The target was a DUF3876 domain-containing protein from Bacteroidales.

Target sequence: MFSKFNITDSCSTSTDFSMREITGRWVSREGAPAIRIYRNISRKKGGIRLSLTYNNPLEVCDCTVYNVFGLHYIELYERIEITYDREQEVLHLSAFGEYVRQED

Starting nanobody, numbered sequentially along the chain: AVQLQASGGGFVQPGGSLRLSCAASGFSVSDNDMGWFRQAPGKEREFVSAINWERGRTYYADSVKGRFTISRDNSKNTVYLQMNSLRAEDTATYYCAALRFDDRTDDYYYYWGQGTQVTVSS

Backbone model:
Amino acid sequence: MFSKFNITDSCSTSTDFSMREITGRWVSREGAPAIRIYRNISRKKGGIRLSLTYNNPLEVCDCTVYNVFGLHYIELYERIEITYDREQEVLHLSAFGEYVRQED
Amino acid sequence: AVQLQASGGGFVQPGGSLRLSCAASGFSVSDNDMGWFRQAPGKEREFVSAINWERGRTYYADSVKGRFTISRDNSKNTVYLQMNSLRAEDTATYYCAALRFDDRTDDYYYYWGQGTQVTVSS
Repeated sequence: MFSKFNITDSCSTSTDFSMREITGRWVSREGAPAIRIYRNISRKKGGIRLSLTYNNPLEVCDCTVYNVFGLHYIELYERIEITYDREQEVLHLSAFGEYVRQED
Repeated sequence: AVQLQASGGGFVQPGGSLRLSCAASGFSVSDNDMGWFRQAPGKEREFVSAINWERGRTYYADSVKGRFTISRDNSKNTVYLQMNSLRAEDTATYYCAALRFDDRTDDYYYYWGQGTQVTVSS
């Protein structure tokens, strides 16, 4: 189900967020794989990427972050929806739970 | 210049059908997510349907699922909305939209066409 869309501003919906707000490195509070959200400037389409780092064994999976009119998700074994709580800086992935930004 | 031209609206009886068209210029519909929105007088614009650029996966608001079908014709750079089993509550101005990524801001932007009026009269 899609969120309500704001017609007056591409970045301004009641629950939406911009891609720039979520780029960076994120660590799970629940033991899920660490993620990095980044831009690949060399591609025509699918330029916002998400990589997951699994341990035991070490494996990195890279996938496209889709934004279909405010519905943000990746496709792995299933559609994993992405939401962002700007006030607490918490990223939520439906299959992996909550993530907090990794400090450098 | 990016432009979207929606057409195909009109008057129709409840239970009837209409097909809306959205011709795009300045970009390819196969490279961008395309969607339909609608707005009734005094209400906020609401999502109706979308089609994903990569594999053409389709999305529908619950209120239209099973009755409306979005499709695209890449050779004509056009997106369609087939509306069946129309109801009075489907009366609205329908807008075509594109969601396009901007490399300068690392974000997506909405591009809107002019609306086309659909009136379902009892």

All structures and interface effects described here were predicted by computation rather than measured.

Round 1 changed the binder's leucine 99 to valine in CDR3, and was predicted to leave the complex about as stable as before. Leu99 had lain against the target's Asn67, Val68 and Phe69, whereas the shorter valine reached only Phe69. Adjustments nearby, including a hydrogen bond from binder Tyr110 to the target's Gly70 backbone, may have compensated. The starting design remained the running best.

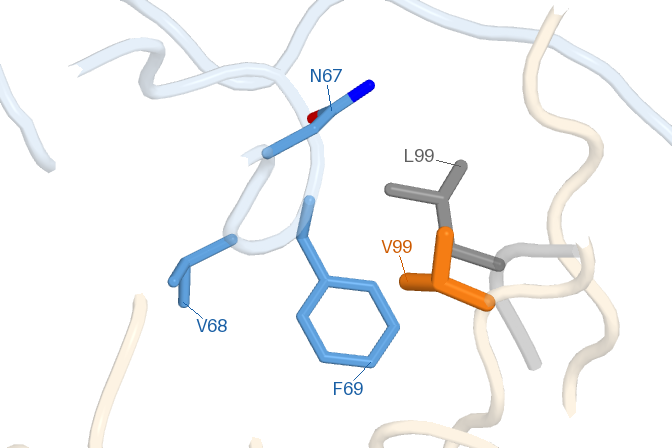
Leucine 99 to valine, with the old side chain gray, the new one orange, and target Asn67, Val68 and Phe69 blue. Here and below, any dashes link polar atoms that lie close in one sampled model; the description keeps to bonds found in a majority of the models.

Round 2 combined tryptophan 53 to glutamate in CDR2 with aspartate 103 to tyrosine in CDR3, a pair predicted to destabilize the complex. Trp53 had covered target Lys45 and Gly46, while Asp103 only grazed target Arg39. The variant could not be placed reliably, so its contacts were unknown.

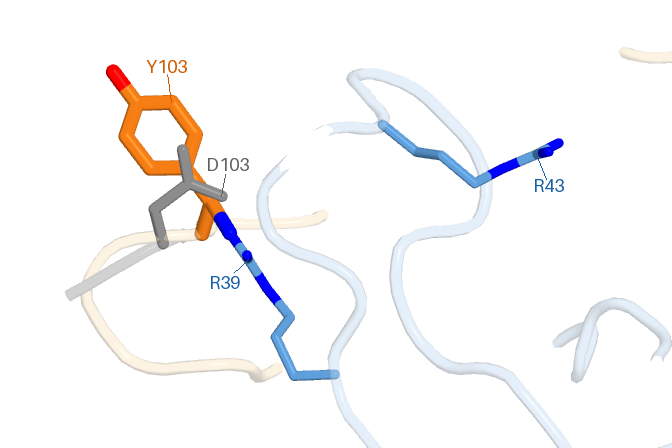
Aspartate 103 to tyrosine, beside target Arg39 and Arg43.

In round 3, glutamate 54 to arginine in CDR2 and threonine 105 to isoleucine in CDR3 were predicted to destabilize the complex. Glu54 had rested on and hydrogen-bonded to target Tyr66, and Thr105 had made a backbone hydrogen bond to target Arg20. No dependable pose emerged to show whether the charge reversal or the greasier side chain was responsible.

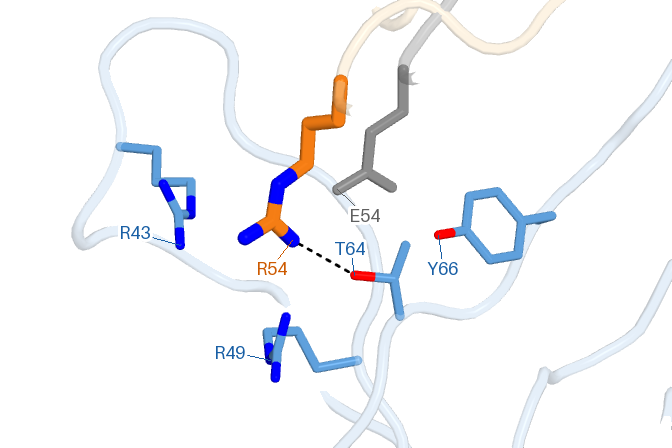
Glutamate 54 to arginine, with target Arg43, Arg49, Thr64 and Tyr66.

Round 4 brought asparagine 52 to glycine in CDR2 and phenylalanine 101 to leucine in CDR3, and the prediction was a destabilized complex. Asn52 had hardly engaged the target, but Phe101 had leaned on its Arg39 and Ile48. Losing that ring or loosening CDR2 could each have hurt, though the new arrangement was too uncertain to tell.

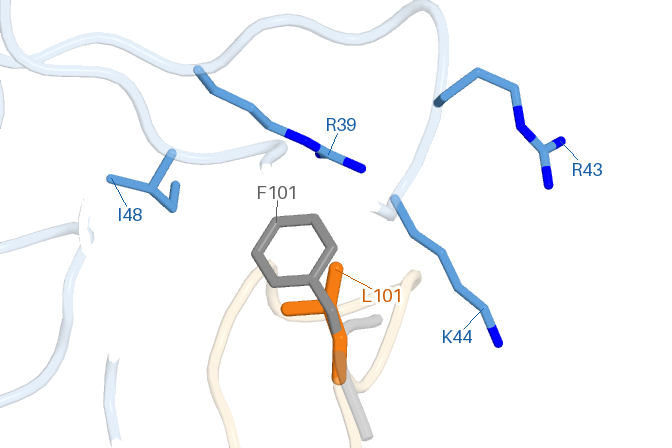
Phenylalanine 101 to leucine, near target Arg39 and Ile48.

Round 5 paired aspartate 31 to phenylalanine in CDR1 with aspartate 107 to asparagine in CDR3. Together they were predicted to destabilize the complex. Asp31 had formed a salt bridge with target Lys45, and Asp107 had touched target Ser18. The variant had no trustworthy pose, but phenylalanine cannot keep that bridge, a plausible cost.

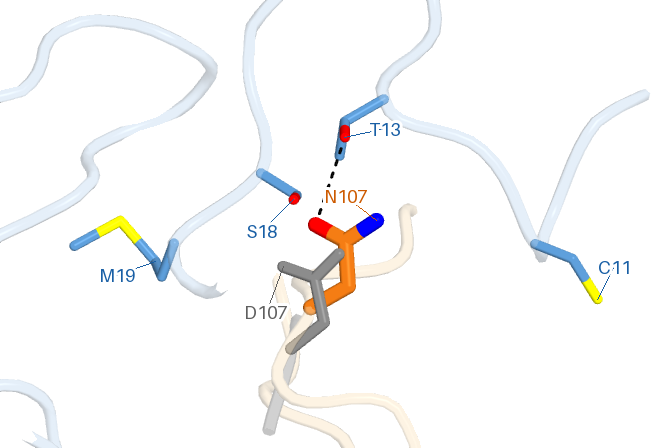
Aspartate 107 to asparagine, with target Ser18 and Met19.

Round 6, phenylalanine 101 to tyrosine alone, was predicted to destabilize the complex. The only addition was a hydroxyl, so the site by target Arg39 and Ile48 may have lacked room or a partner for it. No reliable pose was available to check this.

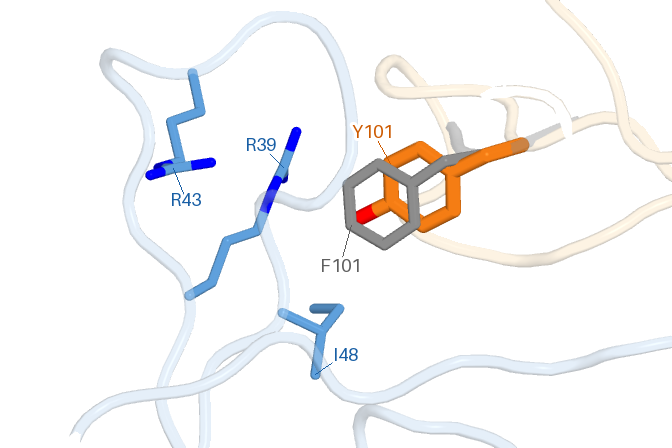
Phenylalanine 101 to tyrosine, among target Arg39, Arg43 and Ile48.

Round 7 changed tyrosine 108 to alanine in CDR3, with a predicted destabilizing effect. The ring had lain against target Met19 and Asn67, a span that a methyl group probably could not cover, although the variant's placement was unresolved.

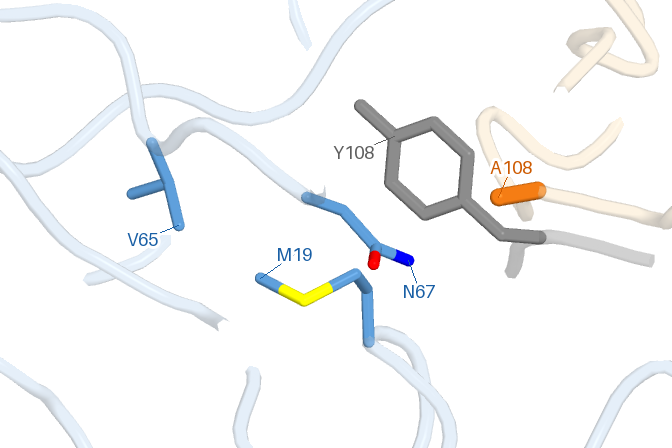
Tyrosine 108 to alanine, near target Met19, Val65 and Asn67.

Round 8 joined serine 28 to threonine in CDR1 with aspartate 103 to tyrosine, and predicted stability was essentially unchanged. Neither residue at 28 held a lasting contact. Tyr103 settled against target Arg39 and hydrogen-bonded to the target's Lys44 backbone, without evident benefit. Its tolerance here pointed to the Trp53 edit as the likelier problem in round 2. The starting design was still the running best.

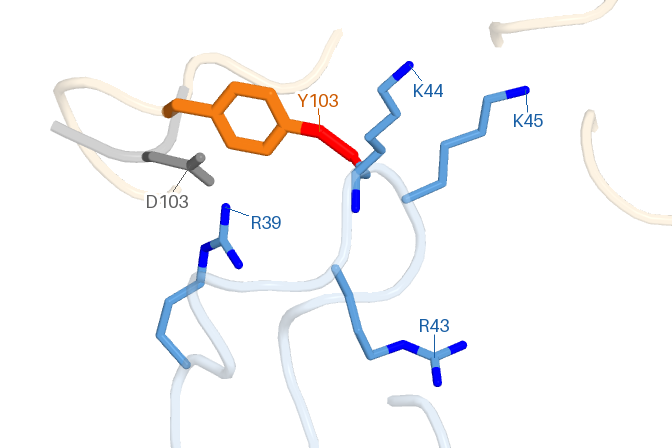
Aspartate 103 to tyrosine, with target Arg39, Arg43, Lys44 and Lys45.

Round 9 changed aspartate 33 to asparagine in CDR1, and was predicted to stabilize the complex greatly. Asp33 had only skimmed target Asn67, Val68 and Phe69. Asn33 hydrogen-bonded to the Asn67 backbone and packed against Val68. An amide can donate a hydrogen bond where a carboxylate cannot, and is less costly to bury, which probably suited this uncharged stretch. This became the running best.

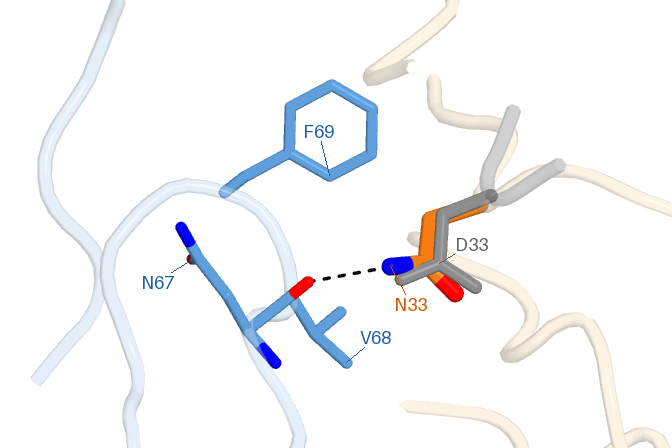
Aspartate 33 to asparagine, beside target Asn67, Val68 and Phe69.

In round 10, serine 28 to threonine and leucine 99 to glutamine were predicted neither to stabilize nor to destabilize the complex appreciably. Position 28 again stayed out of the interface. Gln99 kept the packing against target Val68 and Phe69, adding hydrogen bonds to Asn67 and to the backbones of Asn67 and Phe69. Binder Asn33 slipped off Val68, however, and burying a polar group may have offset the gains. Neither edit was kept.

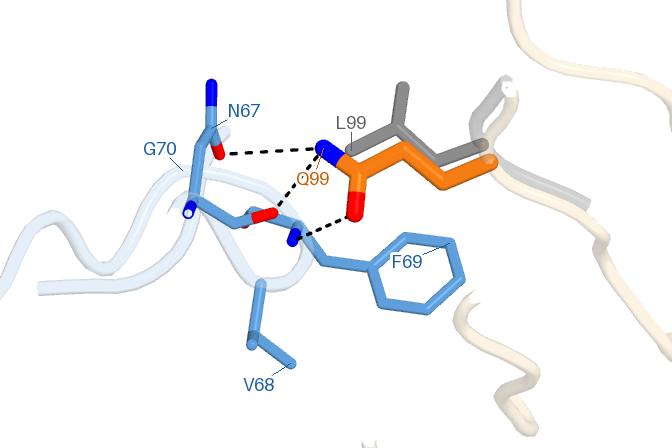
Leucine 99 to glutamine, along target Asn67 through Gly70.

Round 11 made tyrosine 59 to threonine in CDR2 and alanine 97 to serine in CDR3, which were predicted to destabilize the complex severely. Tyr59 had nestled among target Phe2, Val68, Leu71 and Tyr73, hydrogen-bonding to Tyr73. Threonine merely brushed Val68 and Tyr73, and the binder shifted. Ser97 still touched target Phe69, so the lost ring seemed the likelier cause, though it was not tested alone.

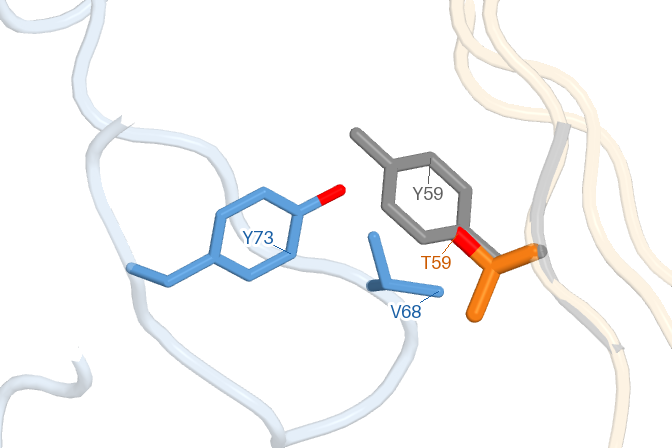
Tyrosine 59 to threonine near target Val68 and Tyr73, with the old binder laid onto the new pose.

Round 12 combined tyrosine 59 to threonine with phenylalanine 101 to arginine, and a large destabilization was predicted. Two rings that had packed against the target were gone, and a positive charge replaced the one beside target Arg39. Lost packing and repulsion were both plausible, but no credible pose emerged.

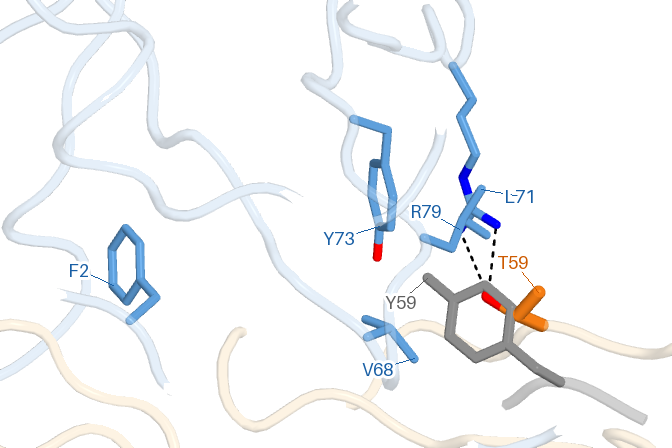
Tyrosine 59 to threonine, with target Phe2, Val68, Leu71 and Tyr73.

In round 13, glutamate 54 to aspartate and leucine 99 to glutamine were predicted to stabilize the complex. Asp54 held the hydrogen bond and packing with target Tyr66 on a shorter side chain, while Gln99 again bonded to target Asn67 and Phe69. Since glutamine had brought no net gain in round 10, the less flexible aspartate, or the combination, may have made the difference. Both edits joined Asn33 in the running best.

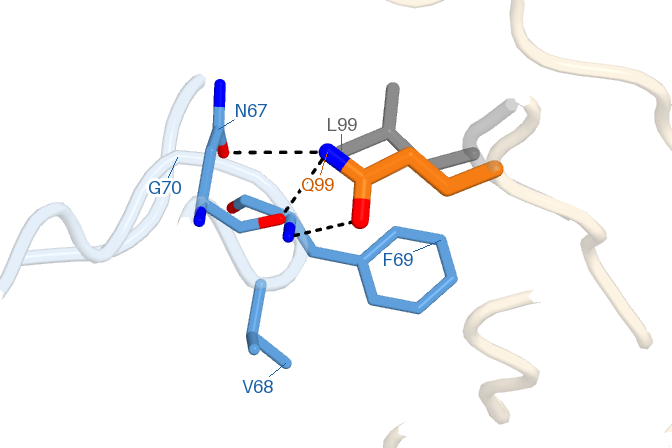
Leucine 99 to glutamine, beside target Asn67, Val68, Phe69 and Gly70.

Round 14 changed tyrosine 109 to lysine in CDR3, leaving predicted stability about level. Tyr109 had rested on target Cys11, while lysine found no consistent partner, suggesting that this contact contributed little. The edit was not carried forward.

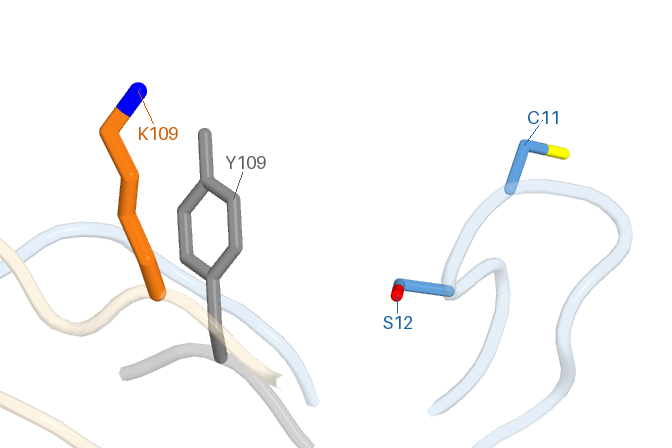
Tyrosine 109 to lysine, near target Cys11 and Ser12.

Round 15 paired aspartate 54 to isoleucine with glutamine 99 to aspartate, and was predicted to destabilize the complex sharply. The new pose was undetermined, but isoleucine's side chain cannot hydrogen-bond to target Tyr66, and aspartate lacks the reach and donor group that glutamine had offered target Asn67 and Phe69. Either could have mattered.

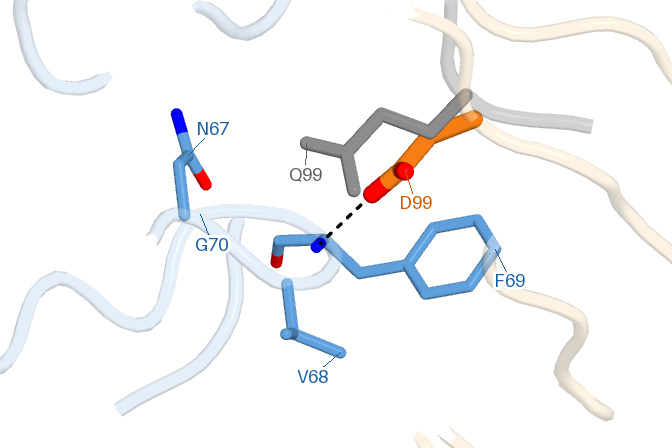
Glutamine 99 to aspartate, along target Asn67 through Gly70.

Round 16 brought asparagine 52 to aspartate in CDR2 and arginine 100 to isoleucine in CDR3, and the prediction was a stabilized complex. Asp52 only grazed target Val68 and Tyr73, and position 100 had no persistent contact before or after, so direct contacts did not explain the gain. It may have been indirect, since binder Arg57 now lay against target Tyr66 and hydrogen-bonded to Tyr73, while binder Tyr59 picked up target Phe2. Both edits entered the running best.

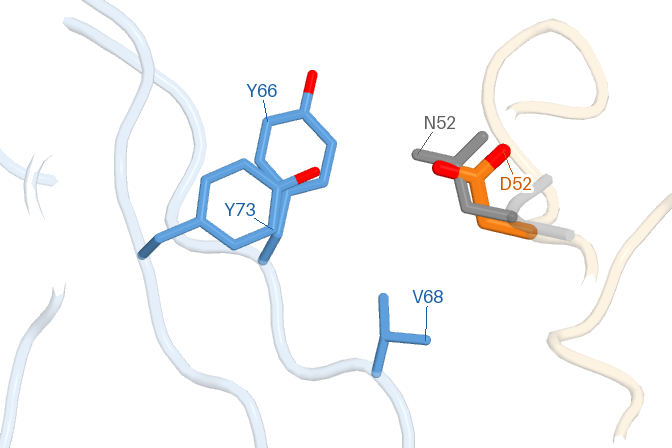
Asparagine 52 to aspartate, with target Tyr66, Val68 and Tyr73.

In round 17, glutamine 99 to aspartate and aspartate 103 to tyrosine were predicted to destabilize the complex. Asp99 kept its hold on target Phe69 but lost Asn67 and Val68. Tyr103 added contacts with target Arg39 and Lys44, while binder Trp112 lost a backbone hydrogen bond to target Ser10. As Tyr103 had been tolerated in round 8, Asp99 was the more probable cause. Neither edit was kept.

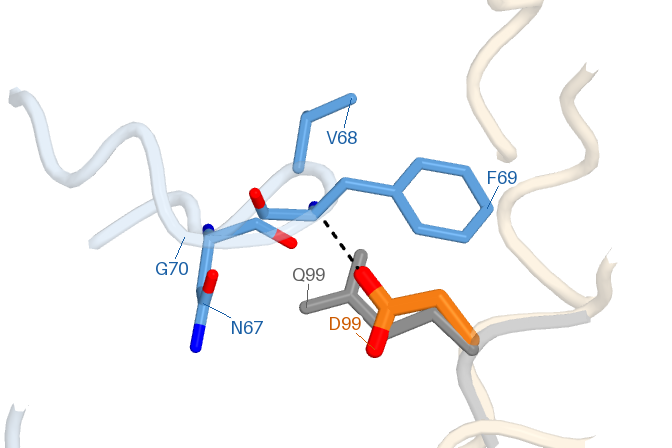
Glutamine 99 to aspartate, beside target Asn67, Val68 and Phe69.

The overall best was the round 16 design, predicted to form a far more stable complex than the starting nanobody, with a confidently modelled interface. It carried aspartate 33 to asparagine, asparagine 52 to aspartate, glutamate 54 to aspartate, leucine 99 to glutamine and arginine 100 to isoleucine.

Final sequence: AVQLQASGGGFVQPGGSLRLSCAASGFSVSDNNMGWFRQAPGKEREFVSAIDWDRGRTYYADSVKGRFTISRDNSKNTVYLQMNSLRAEDTATYYCAAQIFDDRTDDYYYYWGQGTQVTVSS

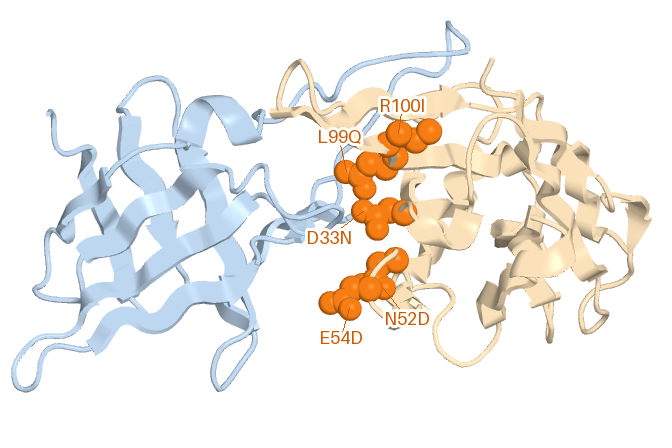
The whole final complex, with the target pale blue, the binder pale orange and the side chains that differ from the start as orange spheres.

The predictions favored a binder that met the target's Asn67 to Phe69 stretch with neutral amides able to hydrogen-bond to its backbone: most clearly Asn33, and also Gln99 when accompanied by Asp54 on target Tyr66. Around that center they favored aromatic side chains, with binder Tyr59 on target Phe2, Val68, Leu71 and Tyr73, Phe101 on target Arg39 and Ile48, Tyr108 on target Asn67, and probably Trp53 on target Lys45 and Gly46.

The final model also had binder Asp31, Glu44 and Asp106 in salt bridges with target Lys45, Lys4 and Arg39, respectively, and binder Phe37, Phe47, Tyr110 and Trp112 against the target's N-terminal segment, though of these only Asp31 was ever edited. The predictions argued against aspartate at binder position 33, a hydroxyl on Phe101 and truncation of Tyr108. With the less direct evidence of paired edits, they also disfavored aspartate at 99, arginine or isoleucine at 54, and giving up the rings at 53, 59 or 101.